Target, a DUF4406 domain-containing protein from an unclassified Flavobacterium: MKQSIYIAGKVTGLDFEEVTAKFQEAETMLLEQNWKTIVNPIKLINNPAEEWHTAMEKCLAALTNCEAIYMLPCSVDSPGAKLELQFAMDNNIDIYYELENLEVEPEIL

Starting design, an 80-residue minibinder: QPPYRVSDEEFDRVLAEEMGPEPSERQTRNMRRAVEEFLRQARNLSREEVEKLYEQWEKMFEKYPAAFRVFRRLVARYLQ

Computed backbone of the complex, before any changes:
């Protein structure tokens, strides 16, 4: 059963509007796949001026309460996403890289 | 194009050899997902780009040598 999932991806060095849209798209897709609680770190960190280490601490605290993490494809080039992935590996959290396709095709007629 | 997925037999054999006889279900799922994602990302890349991608994945596993050995063995033929 899909309960809680955290979205991880690259934020640093990118346009904030582009990052926000990318994470929102992932959140929308996860809702369509019936995840009950989706942690979007862009929304979690409600202060764009917040110091990186403080923001990371808040994100890891939220991740510890999730059963899964979704690693956006850009995550492999992100120091923050690597820390979150390593945290998931250390804490036996499910790690997803590709969102399960929501197949709304009817059963074979 | 090679499939995004390694055969279940090969995966299970390599996992047991490197991580022991009873990895958790979650460890197994996470390892399979990591291998499949690497293969998915590498499919459309040049050899040079695949090598850079592999180095990034290696760094993510740097604290987990058994997991990395599984990963490396299962993706090795796609690094040629």

The site on the target has a helical part, including V76, D77, K82, L85, Q86, M89 and D90, and a short strand, D94 to Y96, flanked by loop residues N92, I93 and Y97. The binder's second helix lies along that strand, while its third helix and the following loop meet the helical part. Every structure and binding effect described here is a computational prediction rather than a measurement.

Replacements are always in the binder. Each round builds on, and is compared with, the current lead, which at first is the starting design.

## Round 1: Two lysines and an isoleucine

Is binding to the target enhanced by R33K + E37K + L53I?

Prediction: No, it is greatly diminished. In the lead, R33 forms a salt bridge with target D94 and rests against Y96 and Y97. Binder E37 also touches Y97, while L53 only grazes target V76. Lysine keeps arginine's charge but lacks its flat tip, which may matter beside tyrosines. The variant has no reliable pose, so its own contacts are unknown.

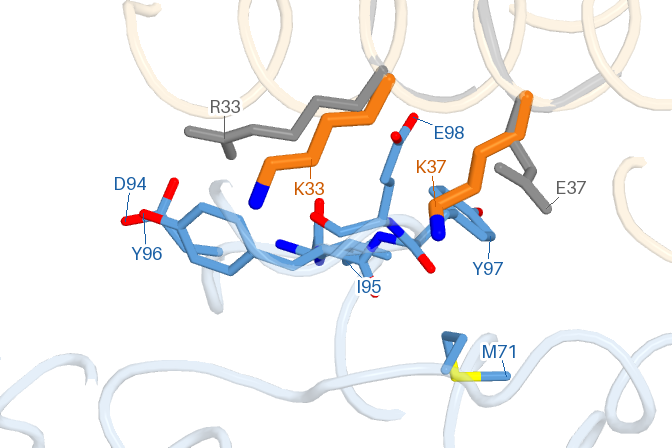
R33K and E37K, overlaid on the earlier pose near target D94, Y96 and Y97, with old side chains gray, new ones orange and target residues blue. Here and below, any dashes link polar atoms that lie close in one sampled model; only those that persist from model to model count as bonds in the text.

## Round 2: Second helix and loop

Consider A34L + K63R + Y64M. Does it raise, lower or preserve binding?

Prediction: It lowers it sharply. Binder A34 touches target Y97, and K63 brushes Q86. Y64 does more, lying against target M89 and hydrogen bonding to D90 and the Q86 backbone. Methionine has neither its ring nor its hydroxyl, but without a dependable pose, no single replacement can be blamed.

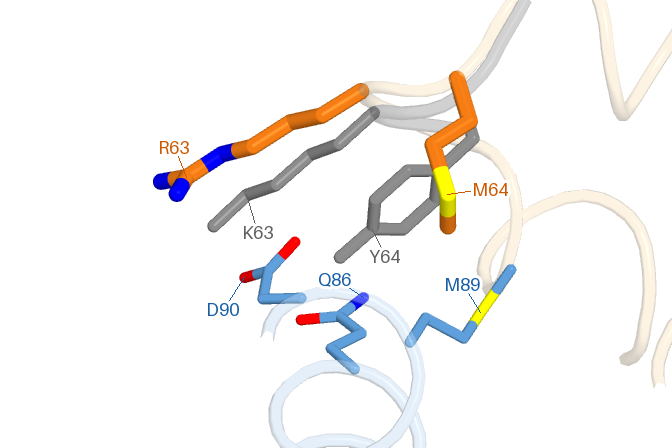
Y64M and K63R, overlaid on the earlier pose beside target Q86, M89 and D90.

## Round 3: Charges on the third helix

Does T28A + Q56K + M60D enhance binding?

Prediction: Yes, it enhances binding. Binder Q56 and M60 both leaned on target V76. K56 keeps that contact, adds a salt bridge to target D77 and hydrogen bonds through its backbone to K82. D60 gives up V76, stays against L85 and pairs with K82. Position 28 has no lasting contact either way. Complementary charges probably explain the gain, and all three replacements enter the current lead.

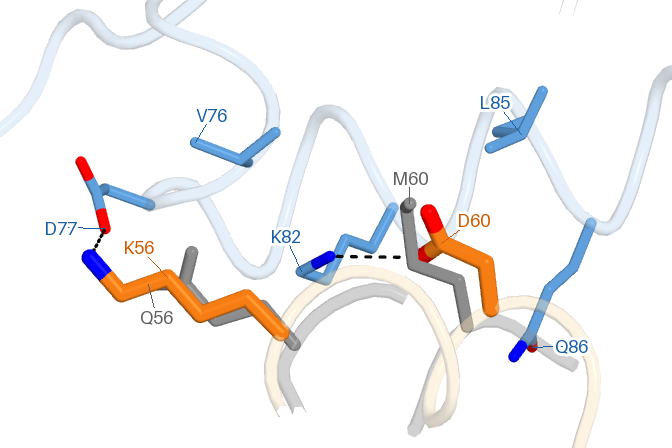
M60D and Q56K with target V76, D77, K82 and L85.

## Round 4: Two smaller side chains

Does R33A + Y64N sacrifice binding strength?

Prediction: Yes, a great deal is sacrificed. Binder R33 now hydrogen bonds to the target's I95 backbone as well as pairing with D94, and an alanine side chain can do neither. Asparagine at 64 is polar but much shorter than tyrosine. No convincing pose emerges, plausibly because both ends of the interface are trimmed at once.

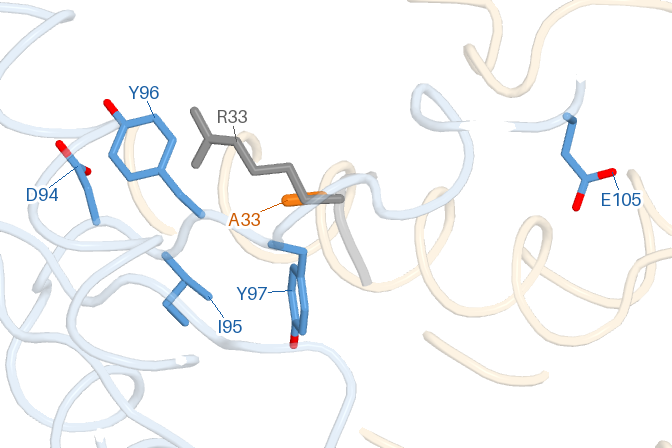
R33A beside target D94, I95, Y96 and Y97.

## Round 5: A glycine and a charge reversal

Is binding diminished by N44G + K59E?

Prediction: No, it is enhanced. Binder K59 only skimmed target Q86, whereas E59 forms a salt bridge with target K82, joining D60 around that positive charge. Loop position 44 stays clear of the target before and after. The new pairing is the likelier cause, though the glycine is not tested alone. Both replacements are carried forward.

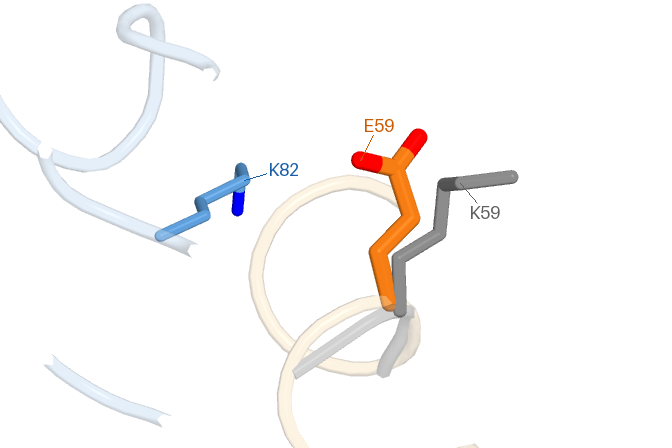
K59E next to target K82.

## Round 6: Alanine and phenylalanine

What is the effect of R33A + Y64F on binding?

Prediction: Very unfavourable. Phenylalanine keeps the ring at binder position 64, dropping only the hydroxyl. Alanine again strips away R33's hold on the target strand, which now includes a hydrogen bond to Y96. The complex cannot be placed with confidence, so keeping the ring is apparently not enough here.

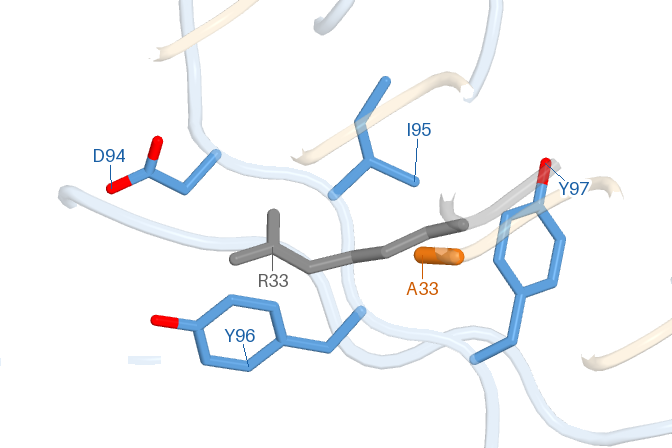
R33A with target D94 through Y97.

## Round 7: The same pair plus methionine

Is binding enhanced by R33A + A34M + Y64F?

Prediction: No, it is essentially unaltered. A33 hardly reaches the target, and F64 rests on target Q86, M89 and D90 without tyrosine's hydrogen bonds. But where A34 touched only target Y97, M34 also reaches L85 and M89.

Only A34M separates this variant from round 6, so it accounts for the recovery, probably by covering that hydrophobic patch. The current lead stays unchanged.

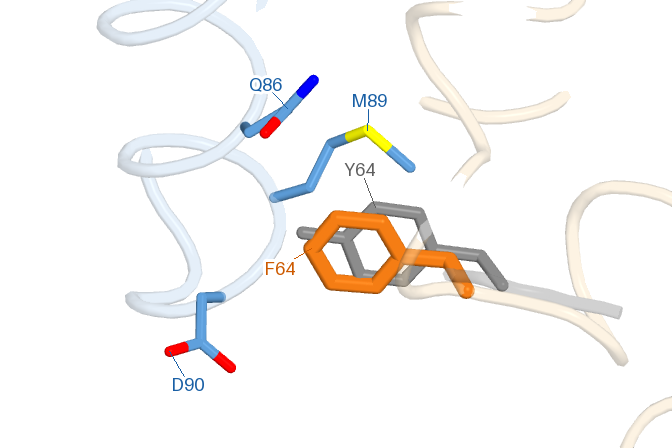
Y64F against target Q86, M89 and D90.

## Round 8: Isoleucine and glutamine

Does E37I + Y64Q raise, lower or preserve binding?

Prediction: It lowers it steeply. Binder E37 lies on target Y97, close to the like-charged E98, so a neutral side chain might seem helpful. Glutamine at 64, however, lacks the broad ring that sits on target M89. With no trustworthy pose, the two effects cannot be separated.

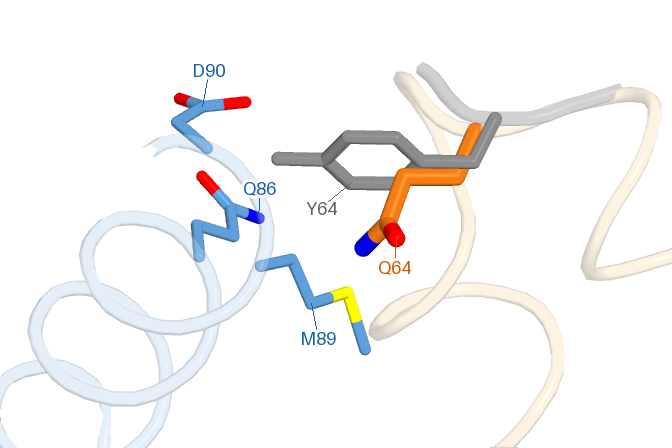
Y64Q, overlaid on the earlier pose near target Q86, M89 and D90.

## Round 9: Rings near the strand

Does S24Y + N30H enhance binding?

Prediction: No, it reduces binding severely. Binder S24 just brushes target N92, but N30 hydrogen bonds to the backbone of target I93 and I95. A small amide can both donate and accept bonds along a strand edge, and histidine may not match that geometry. No clear pose is available to check this.

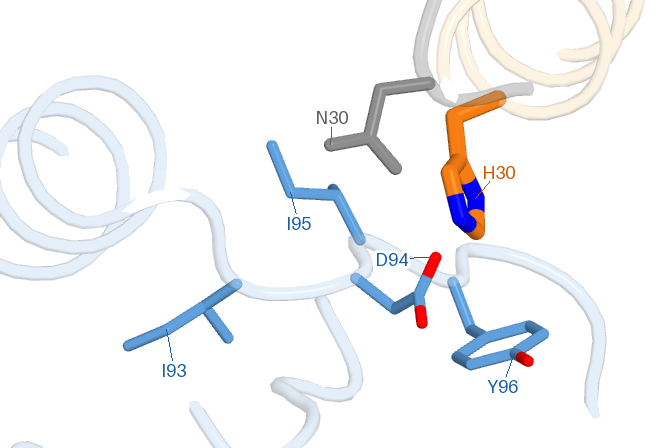
N30H, overlaid on the earlier pose along target I93 through Y96.

## Round 10: Two arginines and a phenylalanine

Does R29K + R33M + F61L sacrifice binding strength?

Prediction: Yes, heavily. Both binder arginines pair with target D94, and F61 sits against target M89. Lysine keeps the charge at 29, methionine removes it at 33, and leucine offers less surface at 61. Any of these could contribute, and the variant's placement is uncertain.

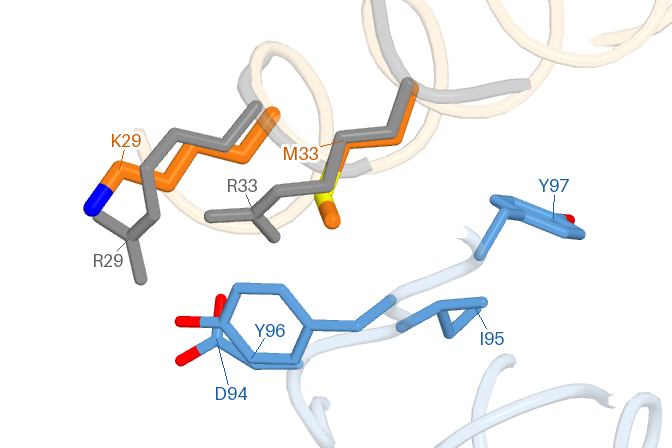
R33M and R29K, overlaid on the earlier pose by target D94 through Y97.

## Round 11: Along the second helix

Is binding diminished by R26Q + R33K + E37W?

Prediction: Yes, greatly. Q26 still hydrogen bonds to the target's N92 backbone and adds I93, but R26's salt bridge with D94 becomes a neutral hydrogen bond. K33 keeps the bond to the I95 backbone while losing D94 and Y96. W37 spreads across target P73, Y97 and E98, and binder W57 loses target V76. The added aromatic surface seemingly cannot make up for weaker charge pairing at D94.

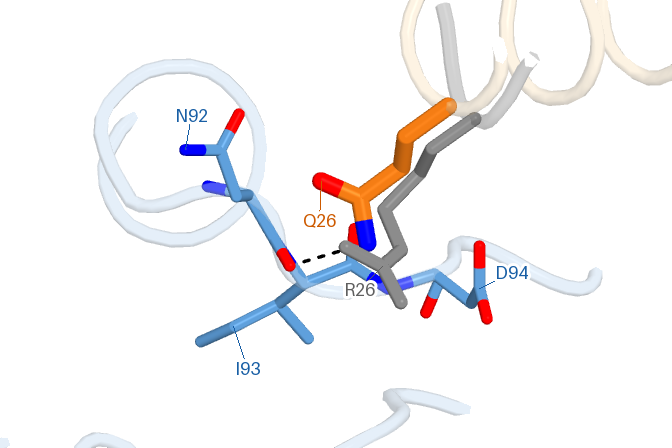
R26Q beside target N92, I93 and D94.

## Round 12: Glutamine, methionine and leucine

How does S24Q + Q41M + K56L affect binding?

Prediction: Binding suffers badly. Binder S24 and Q41 sit at the fringe, near target N92 and P73 respectively. K56 is more involved: leucine might still cover target V76, but cannot pair with D77. That lost charge is a reasonable suspect, although the model settles on no pose.

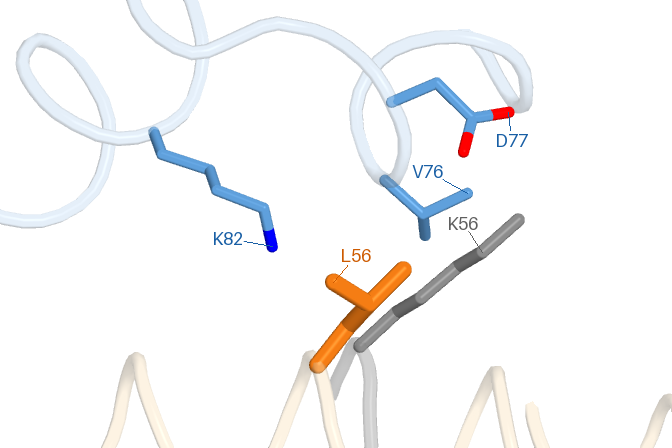
K56L, overlaid on the earlier pose near target V76, D77 and K82.

## Round 13: Across both helices

Is binding enhanced by R29E + K56Q + W57F?

Prediction: No, it is much diminished. E29 loses R29's contact with target D94, as expected for like charges, and binder R33 also lets go of D94. Q56 keeps target V76 but loses the D77 salt bridge. F57 touches V76 too, yet no longer spans to target Y97 as tryptophan did. These losses probably add up.

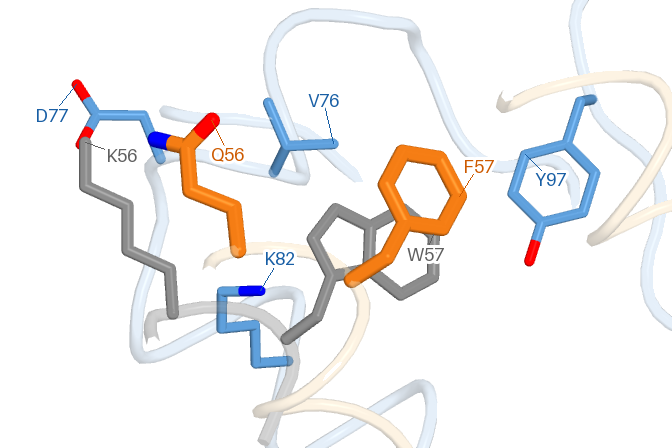
K56Q and W57F with target V76, D77, K82 and Y97.

## Round 14: Asparagine and two rings

Consider R26N + K56H + Y64W. Does it raise, lower or preserve binding?

Prediction: It lowers it drastically. Asparagine and mostly neutral histidine replace the binder charges that pair with target D94 and D77. Tryptophan brings more bulk and no hydroxyl to the spot beside target D90. The pose is too uncertain to show which matters most.

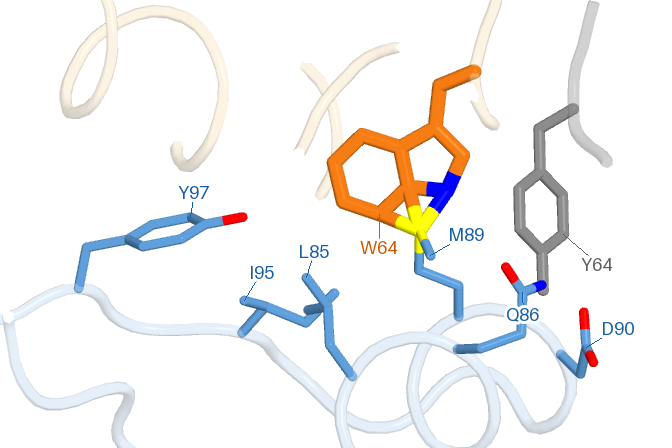
Y64W near target L85, Q86, M89 and D90.

## Round 15: Positions 40, 56 and 64

Does R40N + K56Y + Y64F enhance binding?

Prediction: No, binding falls sharply. In the current lead, R40 pairs with target E98 and K56 with D77, and neither new side chain is charged. F64 was accommodated in round 7, though with M34 present. No firm pose results, perhaps because so many polar contacts go together.

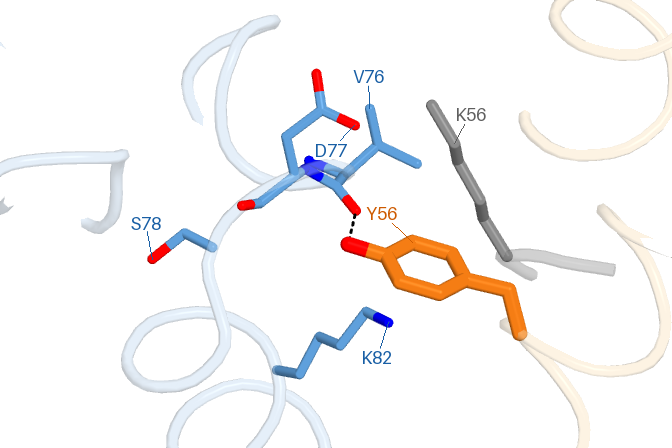
K56Y beside target V76, D77 and K82.

## Round 16: Glycine and leucine

Does N30G + F61L sacrifice binding strength?

Prediction: Yes, by a wide margin. Glycine removes the binder amide that grips the target backbone at I93 and I95, and may loosen the helix. Leucine shrinks the side chain facing target M89. As with F61L's other combination, in round 10, no credible pose is found.

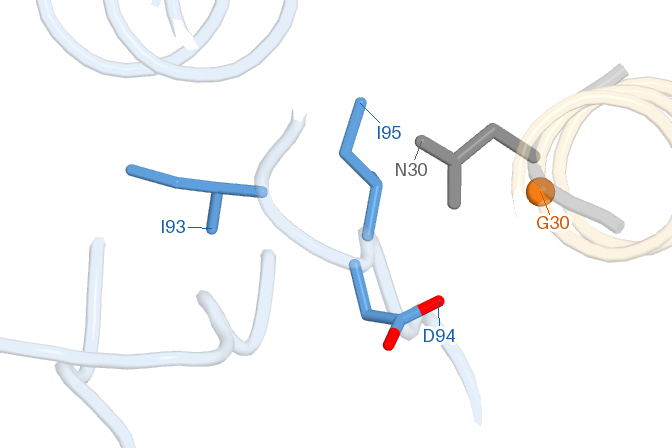
N30G, overlaid on the earlier pose along target I93, D94 and I95.

## Round 17: Serine and glycine

Is binding diminished by R29S + E37G?

Prediction: Yes, severely. Serine cannot supply R29's salt bridge to target D94, and glycine leaves no side chain to rest on target Y97. Both also favor helices less than the residues they replace, which may contribute. The binder's position is left unresolved.

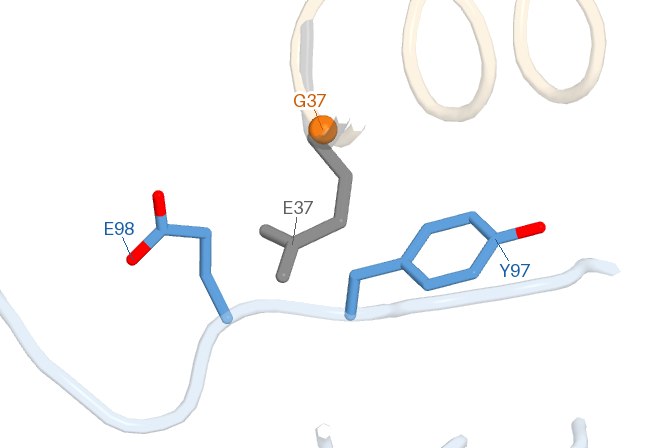
E37G, overlaid on the earlier pose near target Y97 and E98.

## Round 18: Leucine, alanine and lysine

What does N30L + E59A + Y64K do to binding?

Prediction: Binding suffers, and the binder adopts a different pose. L30, whose side chain cannot hydrogen bond to the strand, now touches target M29, E98, N101 and L102. A59 loses the K82 salt bridge, and K64 moves to target L99, E100 and L102. The replaced side chains presumably helped fix the original orientation.

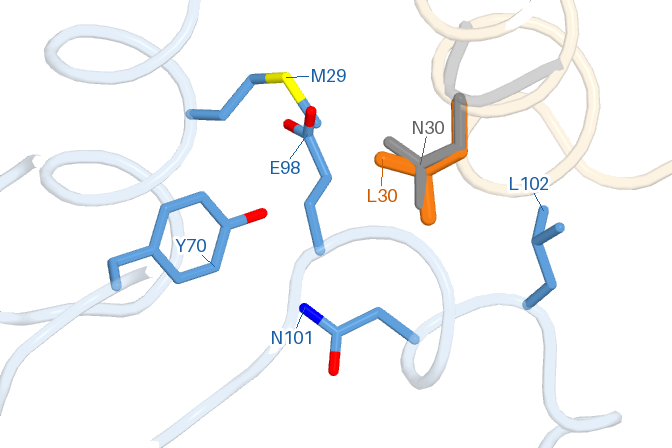
N30L near target M29, E98, N101 and L102, with the old binder overlaid on the new pose.

## Round 19: First and second helices

Is binding enhanced by D12R + A34M + E36N?

Prediction: Yes, it is enhanced. M34 again extends from target Y97 to L85 and M89, this time with binder R33 and Y64 in place, although R33 loses its hydrogen bond to target Y96. Positions 12 and 36 make no persistent contact before or after. Round 7 points to methionine as the likely driver, but the other two could act indirectly. All three are kept.

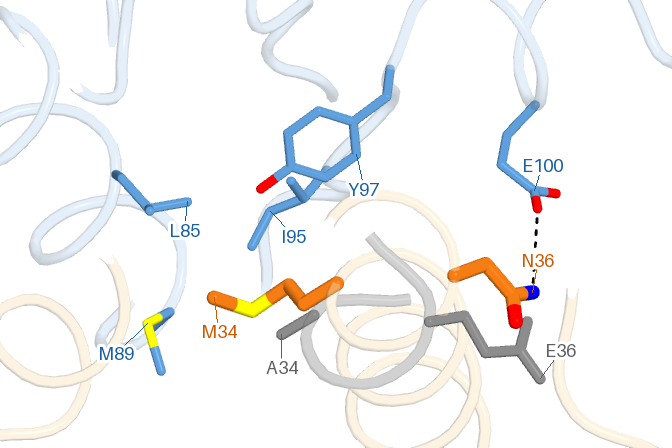
A34M and E36N with target L85, M89, Y97 and E100.

## What the target wants

The round 19 design is the best overall, with a confidently modelled interface and predicted binding far better than the start. It carries D12R + T28A + A34M + E36N + N44G + Q56K + K59E + M60D.

Final sequence: QPPYRVSDEEFRRVLAEEMGPEPSERQARNMRRMVNEFLRQARGLSREEVEKLYEKWEEDFEKYPAAFRVFRRLVARYLQ

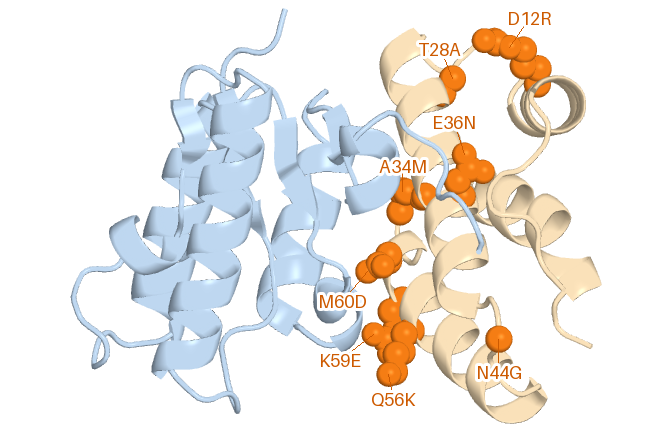
The final complex, with the target pale blue, the binder pale orange and side chains that differ from the start as orange spheres.

The predictions favor a binder that matches this target's charges: arginines at 26, 29 and 33 around target D94, lysine at 56 for D77, and acidic residues at 59 and 60 for K82. Binder N30 supplies a small amide for the strand's backbone.

They also favor hydrophobic cover, with methionine at 34 across target L85, M89 and Y97, tryptophan at 57 spanning V76 and Y97, and phenylalanine at 61 on M89. Tyrosine at 64 combines packing on M89 with hydrogen bonds to Q86 and D90.

The changes to avoid are those that strip positive charge from around target D94 or D77, replace the binder's N30, or shrink its aromatic side chains. These warnings come from combined replacements, and round 7 suggests that good packing at 34 can offset some lost polar contacts.